The target was a lipocalin-like domain-containing protein from Spirosomataceae.

Target sequence: MKTMVLLVGLLGTLPGLSQSLVGTWKRTGTLINYQSGKTDDVQAMMTKSMPCTANITYEFTGNGLLKTKIPADCQQMMSAMAKLYADTRYSTSGNQITVVSPDPKLSPNSTYTYSVTGNTLIMTLTYADQPKMPNPTKAKTMVLTYQRQ

Starting binder: EKLSDKELEKLLEEFRREYRYLFNPYPGSKEAIKDILRTLLKLISKLIENHPDPGSTKFDKEYREELKSAYKSFKKFYKNFEKEIKEEEEEEE

In silico complex, binder last:
Amino acid sequence: MKTMVLLVGLLGTLPGLSQSLVGTWKRTGTLINYQSGKTDDVQAMMTKSMPCTANITYEFTGNGLLKTKIPADCQQMMSAMAKLYADTRYSTSGNQITVVSPDPKLSPNSTYTYSVTGNTLIMTLTYADQPKMPNPTKAKTMVLTYQRQ
Amino acid sequence: EKLSDKELEKLLEEFRREYRYLFNPYPGSKEAIKDILRTLLKLISKLIENHPDPGSTKFDKEYREELKSAYKSFKKFYKNFEKEIKEEEEEEE
């Protein structure tokens, strides 16, 4: 009886949302919206500067890992980094996703509002809500756009 | 001059912080990415210069060669990124 109640509670917390997020994605946009009204597309600049970065994949696993996979033609640049840092953890609550820092000395946790619409994932960081997040350029928001692979 | 094991671990911690900012999930602004790339180049150079004697279990030969390869790749990335920023500034004028 009591064990059955606990299982029902666990199954009812995030049905469908975690499953729609789970999968492999490529980042196609990183828009920085500044307090000045200026907008930068940082993803376009990275891809133009190093084309292999367009093929980096981000996998949200069902067991709470965010895996970044560096493609082979970028791996000379990244092999030392892959051995040092590969994965991070994530969790979801409602329409929010928190990417958990593996080492609090390295970075704070970050929380985004997210939505999945078909094959498009949008994650928005609002800097005013994340005072521990570095923001030297006085950005308002960062909008990450991903396409399902 | 050689760094102690503790000083090398501090360099690795700084390297891991900068690397994380570059790709996941925080790419930052264009100027922030340029500064990250410059800092990574400095950290990789320090790691290469301060590689322990051959046979050290913390930094083996293979790891040192990977750092040299990473330096070359990040330097190319930095030069390309700096060029794109300058071209964008010229178009705005």
């Amino acid at each position: 009886m009591k064990t059955m109640v606990l299982l029902v509670g666990l199954l009812g917390t995030l049905p469908g949302l975690s499953q729609s997020l789970v999968g492999t994605w490529k980042r196609t946009g990183t828009l920085i919206n500044y307090q000045s009204g200026k907008t930068d597309d940082v993803q376009a600049m990275m891809t133009k500067s190093m084309p292999c970065t367009a093929n980096i994949t981000y996998e949200f696993t069902g067991n709470g890992l965010l895996k970044t996979k560096i493609p082979a033609d970028c791996q000379q640049m990244m092999s030392a980094m892959a051995k040092l840092y590969a994965d991070t953890r994530y969790s979801t609550s409602g329409n929010q996703i928190t990417v958990v820092s593996p080492d609090p000395k390295l970075s704070p946790n970050s929380t985004y509002t997210y939505s999945v619409t078909g094959n498009t994932l949008i994650m928005t960081l609002t800097y005013a809500d994340q005072p521990k997040m570095p923001n030297p350029t006085k950005a308002k928001t960062m909008v990450l756009t991903y396409q399902r692979q | 001059e050689k760094l102690s094991d503790k000083e090398l671990e501090k360099l690795l911690e700084e390297f891991r912080r900068e690397y994380r900012y570059l790709f996941n999930p925080y790419p930052g602004s264009k100027e922030a990415i340029k500064d990250i790339l410059r800092t990574l180049l400095k950290l990789i150079s320090k790691l290469i210069e301060n590689h322990p004697d051959p046979g050290s279990t913390k930094f083996d030969k293979e790891y040192r060669e990977e750092l040299k390869s990473a330096y070359k790749s990040f330097k190319k990335f930095y030069k390309n990124f700096e060029k794109e920023i300058k071209e964008e500034e010229e178009e705005e004028e």

Every structure and binding change described here was predicted by a computational model, and none was measured.

## Trial 1: P25→G + S73→D

The P25→G + S73→D variant's predicted grip on the target was tighter than before. In the binder's loop, P25 had made a backbone hydrogen bond to target Y112, which glycine only grazed. On helix 3, aspartate kept serine's contact with target M77. Meanwhile, binder R17 and Y21 picked up contacts with the target's P102–D103 loop, perhaps helped by glycine's flexibility. The pair became the working design.

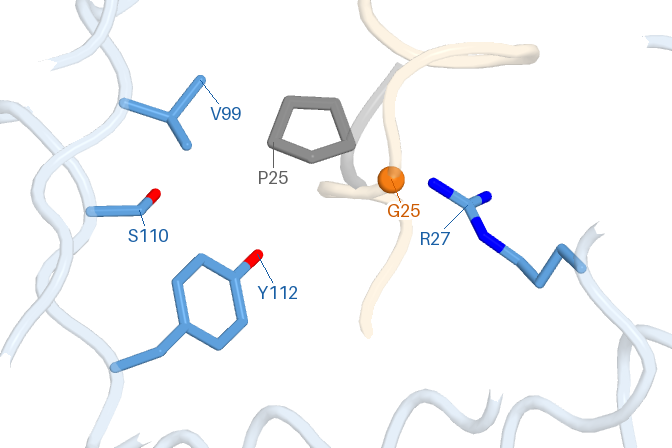
P25→G beside target R27, S110 and Y112, with the old side chain in gray, the new in orange and target residues in blue. The close-ups each come from a single predicted structure, whose polar contacts are dashed; some don't hold up in repeat predictions, and the text doesn't count them.

## Trial 2: F74→Y + E88→A

For F74→Y + E88→A, the model expected binding to rise. On helix 3, F74 had rested against target M77 and M81, while tyrosine only brushed target M78. E88 had touched target M45 but also sat near the negatively charged target D40, and alanine left both behind. Relief of that repulsion may have outweighed the lost packing. Both mutations were kept.

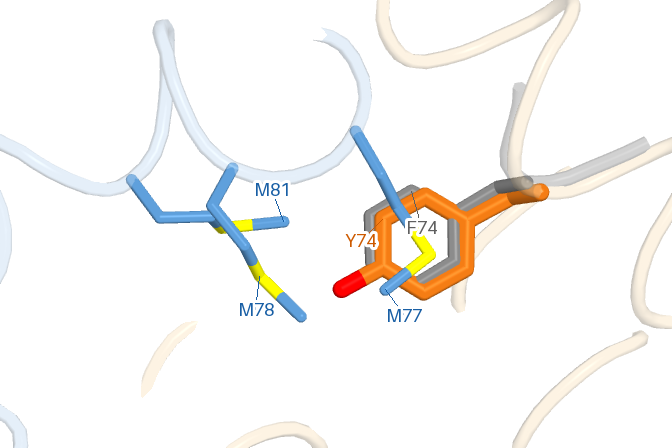
F74→Y with target M77, M78 and M81.

## Trial 3: E84→N

With E84→N, the binder was expected to bind more tightly. Asparagine preserved this helix 3 position's contacts with target M45 and K48 and added a hydrogen bond to target S49. A shorter, neutral amide seemed to suit this spot better than glutamate, and it joined the working design.

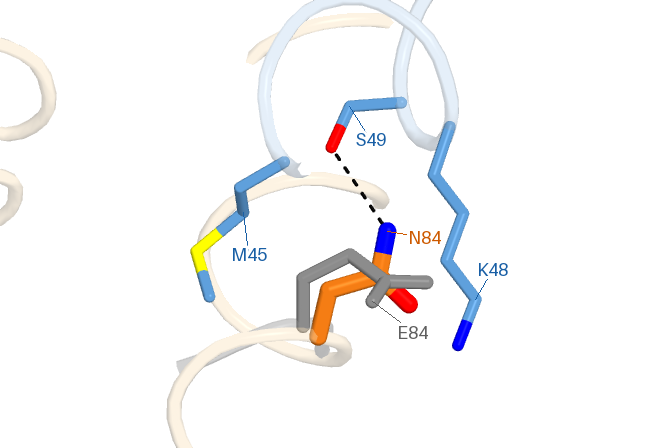
E84→N with target M45, K48 and S49.

## Trial 4: N80→I + F81→Y

N80→I + F81→Y likely disfavored complex formation, and strongly. Binder N80 had hydrogen-bonded to the backbone of target S49, which isoleucine's hydrocarbon side chain could not do. Next door on helix 3, tyrosine kept phenylalanine's packing with target M45 and S49 but lost target M46 and a backbone hydrogen bond to S49. Binder R17 also lost its salt bridge to target D103. The pair was dropped.

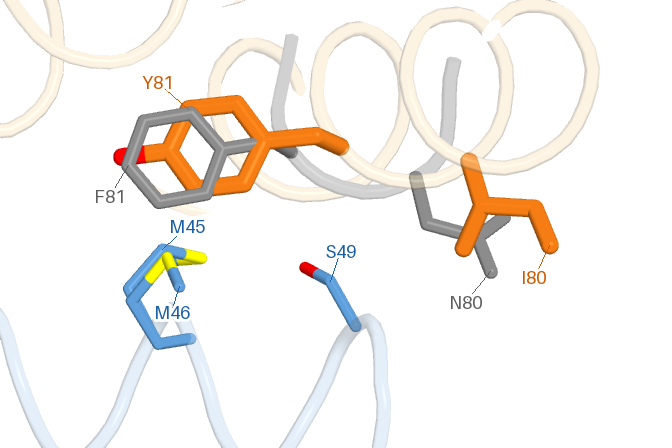
N80→I + F81→Y with target M45, M46 and S49.

## Trial 5: R16→I + L22→I

In simulations of the complex, the R16→I + L22→I variant bound far less favorably than the working design. On helix 1, isoleucine still touched target L84 but could not replace R16's hydrogen bond to its backbone. Position 22 only skimmed target M46 either way. The lost bond may have mattered, as may placing two β-branched residues in a helix. Neither was kept.

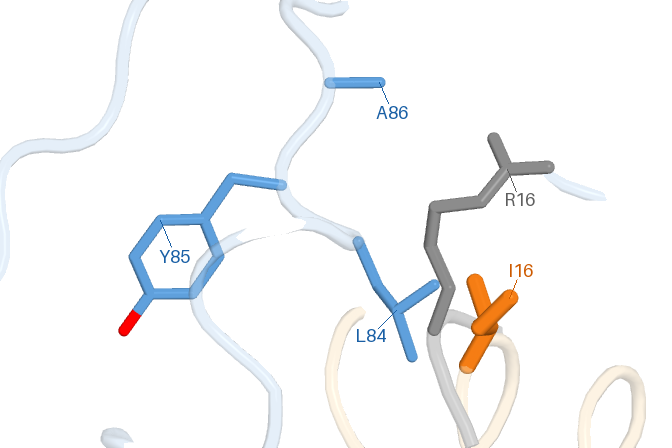
R16→I with target L84, Y85 and A86.

## Trial 6: F77→Y + E92→D

The F77→Y + E92→D variant's modelled grip was much looser than before. Binder F77, on helix 3, had nestled among target M46, S49, M50 and T53. Tyrosine retained only M50 and hydrogen-bonded to target Q76, and the binder settled into a different position. Near the end of that helix, D92 escaped E92's unfavorable proximity to target D40. A hydroxyl may have fitted poorly in the methionine-lined patch, and the pair was discarded.

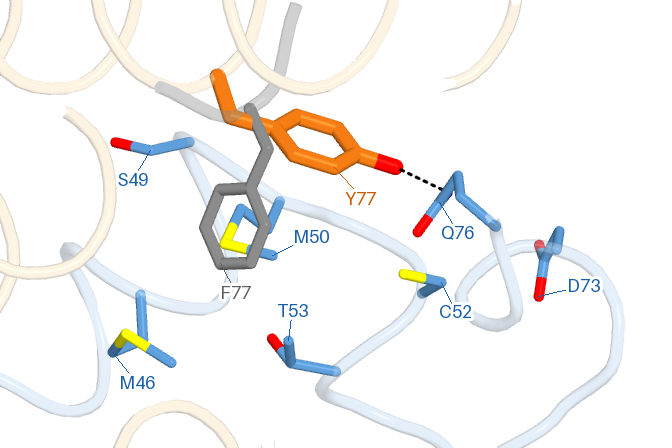
F77→Y with target M46, S49, M50, T53 and Q76.

## Trial 7: I33→R

For I33→R, the model expected binding to fall sharply. Arginine made more contact with target V42 than this helix 2 isoleucine had, but binder Y26 lost target S101, P102 and S107. A long, charged side chain in greasy surroundings may have disturbed the neighboring binder loop. I33 stayed.

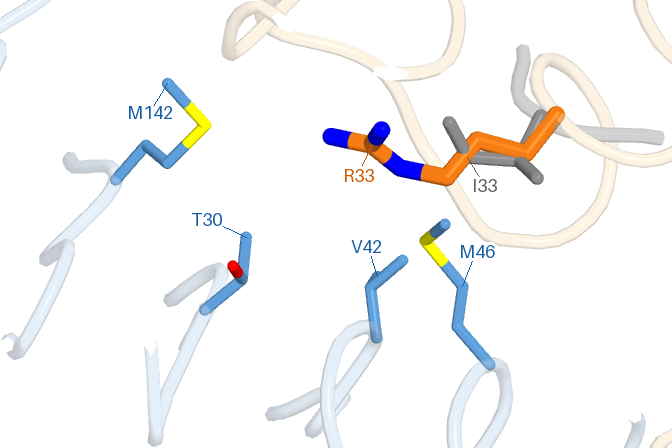
I33→R with target T30, V42, M46 and M142.

## Trial 8: S69→N

With S69→N, the binder was expected to bind about as tightly. Like serine, asparagine leaned against target Q76 from helix 3, and it added a backbone hydrogen bond there. Gains and losses elsewhere, including the loss of a hydrogen bond between binder G25 and target Y112, may have cancelled out. The working design was unchanged.

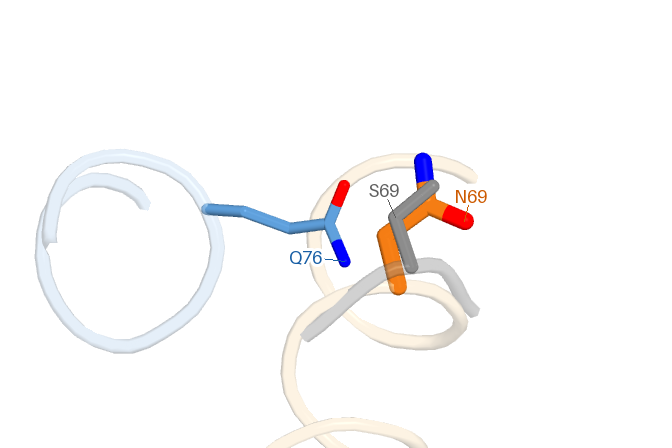
S69→N beside target Q76.

## Trial 9: L40→F

L40→F likely disfavored complex formation severely, and the model could no longer place the binder reliably. L40, on helix 2, had made no lasting contact with the target, so the contacts offered no explanation. The larger ring may have disrupted the binder's own packing. Leucine was retained.

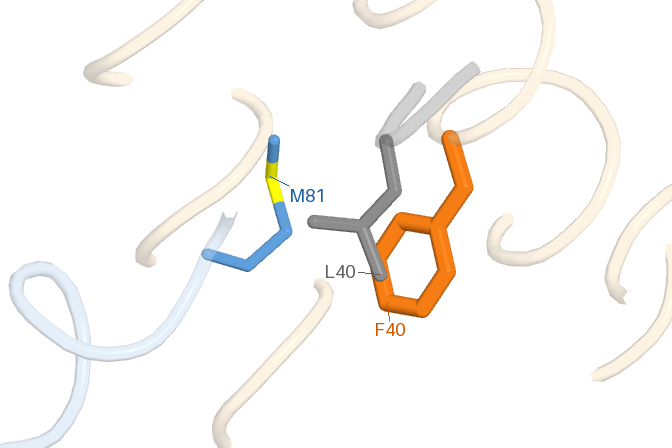
L40→F with target M81.

## Trial 10: R20→A + N24→D + N80→D

In simulations, the R20→A + N24→D + N80→D variant bound far less favorably than the working design, with no dependable binding geometry. Binder R20 had lain against target P102, N24 had hydrogen-bonded to target T68 and T88, and N80 to the backbone of target S49. Alanine removed arginine's reach, while the aspartates replaced hydrogen-bond donors with negative charges. Any of these could have hurt, and all were dropped.

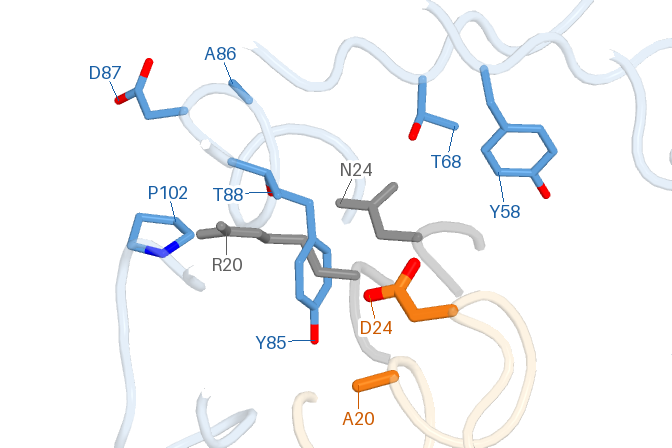
R20→A + N24→D with target T68, T88 and P102.

## Trial 11: K30→N + S69→N + F81→Y

The K30→N + S69→N + F81→Y variant's predicted grip was tighter than before. On helix 2, K30 had formed a salt bridge with target D40 but also sat near the positive target K38. Asparagine gave up both and rested against target M45. N69 again hydrogen-bonded to target Q76, and Y81 this time kept target M45, M46 and S49.

All three were carried forward. S69→N had been neutral alone, suggesting that the gain came from the others or from the combination. Tyrosine's fit here also cast suspicion on N80→I in trial 4.

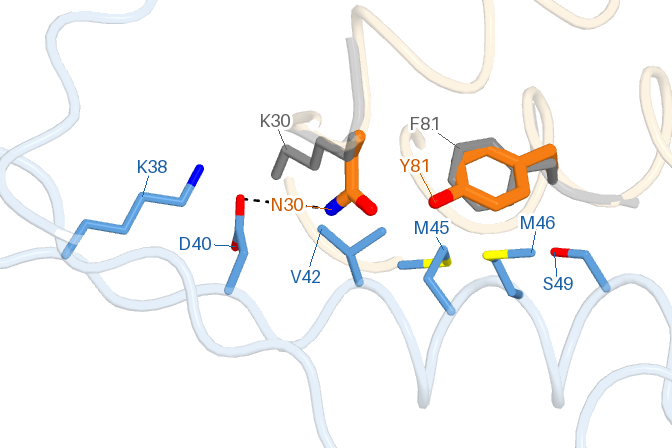
K30→N + F81→Y with target K38, D40, M45, M46 and S49.

## Trial 12: L22→Y + Y63→A

For L22→Y + Y63→A, the model expected binding to fall steeply. Position 22 remained at the fringe of target M46. On helix 3, Y63 had both touched target A80 and hydrogen-bonded to its backbone, whereas alanine reached nothing. The binder moved on the target, and its R17 lost the salt bridge to target D103. Losing an anchor was one plausible cause, and crowding at position 22 another. Neither mutation was kept.

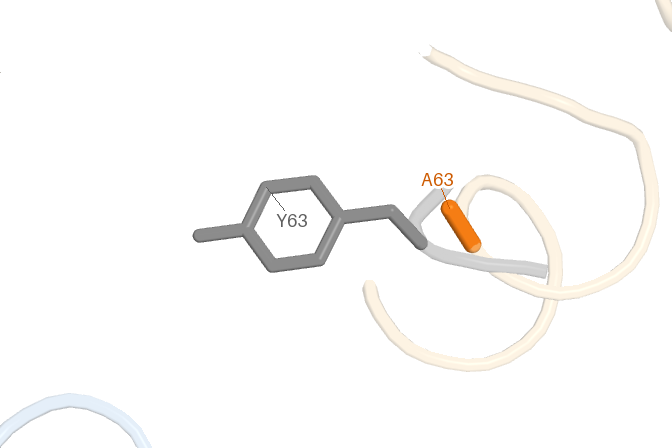
Y63→A, with the old binder laid onto the new pose and no target residue close enough to draw.

## Trial 13: F23→M + K72→E

With F23→M + K72→E, the binder was expected to bind less tightly. At the end of helix 1, F23 had fitted against target I56, M77 and M78. Methionine exchanged M77 for target T68 and added a backbone hydrogen bond to target R27, but may have filled the space less well than a rigid ring. Position 72, on helix 3, stayed clear of the target. Binder R17 again lost target D103, and the pair was set aside.

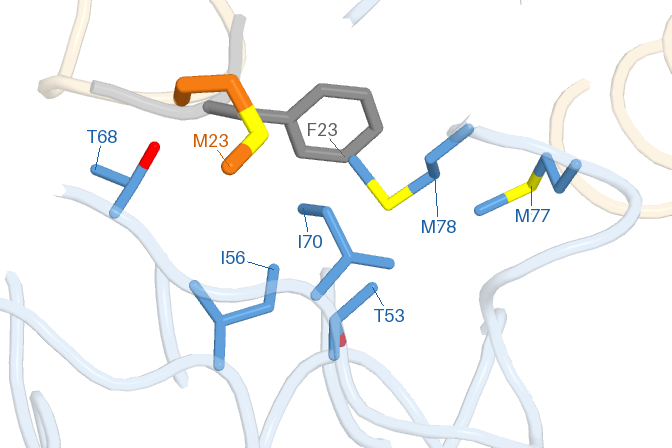
F23→M with target I56, T68, M77 and M78.

## Trial 14: Y19→H + E31→R

Y19→H + E31→R likely disfavored complex formation. On helix 1, histidine preserved Y19's contacts with target M78, M81 and Y85 but lost its hydrogen bond to the M78 backbone, probably for lack of reach. Position 31, on helix 2, held no target contact with either charge. The working design stayed as it was.

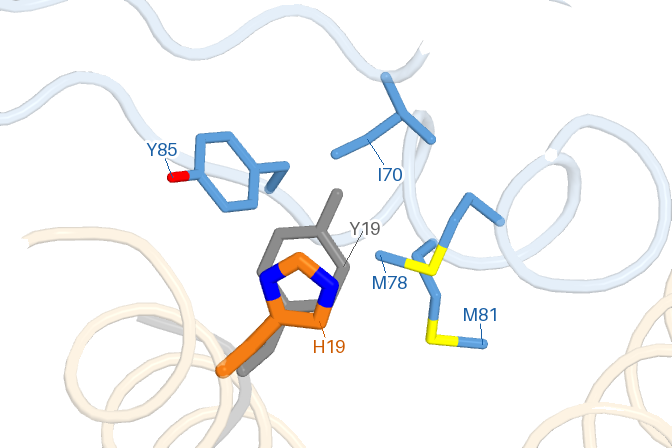
Y19→H with target M78, M81 and Y85.

## Trial 15: R16→L + F23→M

In simulations, the R16→L + F23→M variant bound far less favorably than the working design. Leucine traded R16's contact with target M81 for target Y85 and L106. Methionine kept target I56 but lost M77 and M78, and its backbone hydrogen bond moved from target Y58 to R27. The salt bridge from binder R17 to target D103 also broke. Helix 1 appeared less well seated, and both mutations were dropped.

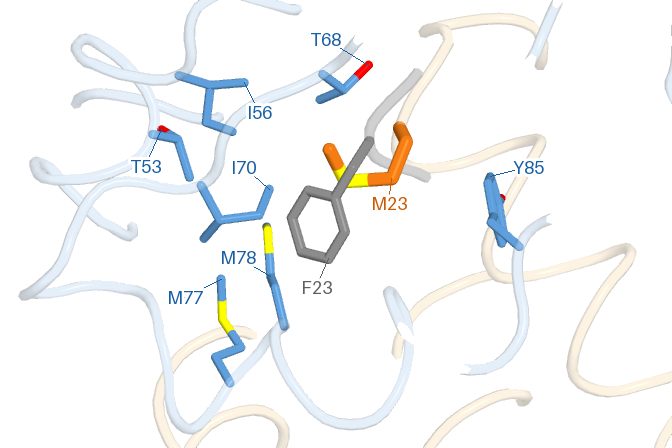
F23→M with target I56, M77, M78 and Y85.

## The final design

The best design came from trial 11 and carried P25→G + K30→N + S69→N + S73→D + F74→Y + F81→Y + E84→N + E88→A. It was predicted to bind far better than the start, with a confidently modelled interface.

Final binder: EKLSDKELEKLLEEFRREYRYLFNGYPGSNEAIKDILRTLLKLISKLIENHPDPGSTKFDKEYREELKNAYKDYKKFYKNYEKNIKEAEEEEE

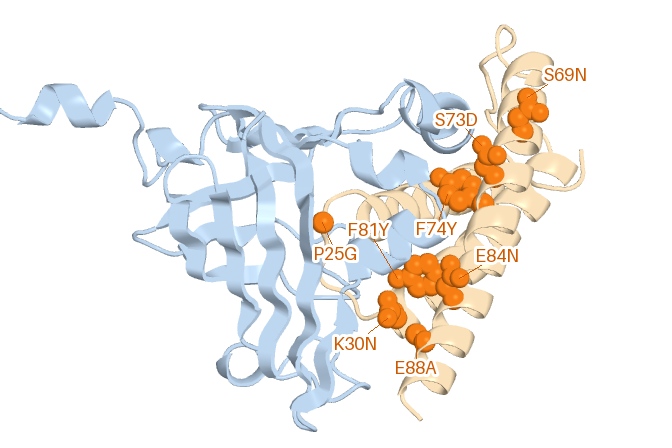
The whole final complex, with the target in pale blue, the binder in pale orange and side chains that differ from the start as orange spheres.

## What this target wants

The predictions favored aromatic side chains against the target's methionine-rich helices. Binder F15, Y19 and F23 covered target M78 and M81 between them, while F77 and Y81 met target M46 and its neighbors. Tyrosines at 19 and 63 also reached the target backbone with hydrogen bonds.

Around that core, the model favored neutral amides: binder N24 by target T68 and T88, N80 and N84 by target S49, and N30 by target M45. It also favored arginines on helix 1, where R17's salt bridge to target D103 vanished in several designs predicted to be weaker.

The clearest things to avoid were arginine at binder position 33 and phenylalanine at 40, each tested alone. Evidence from combined mutations was less certain, but the predictions leaned against methionine at 23, tyrosine at 77, aliphatic residues at 16, replacing L22 or N80, and keeping an acid at 88 near target D40.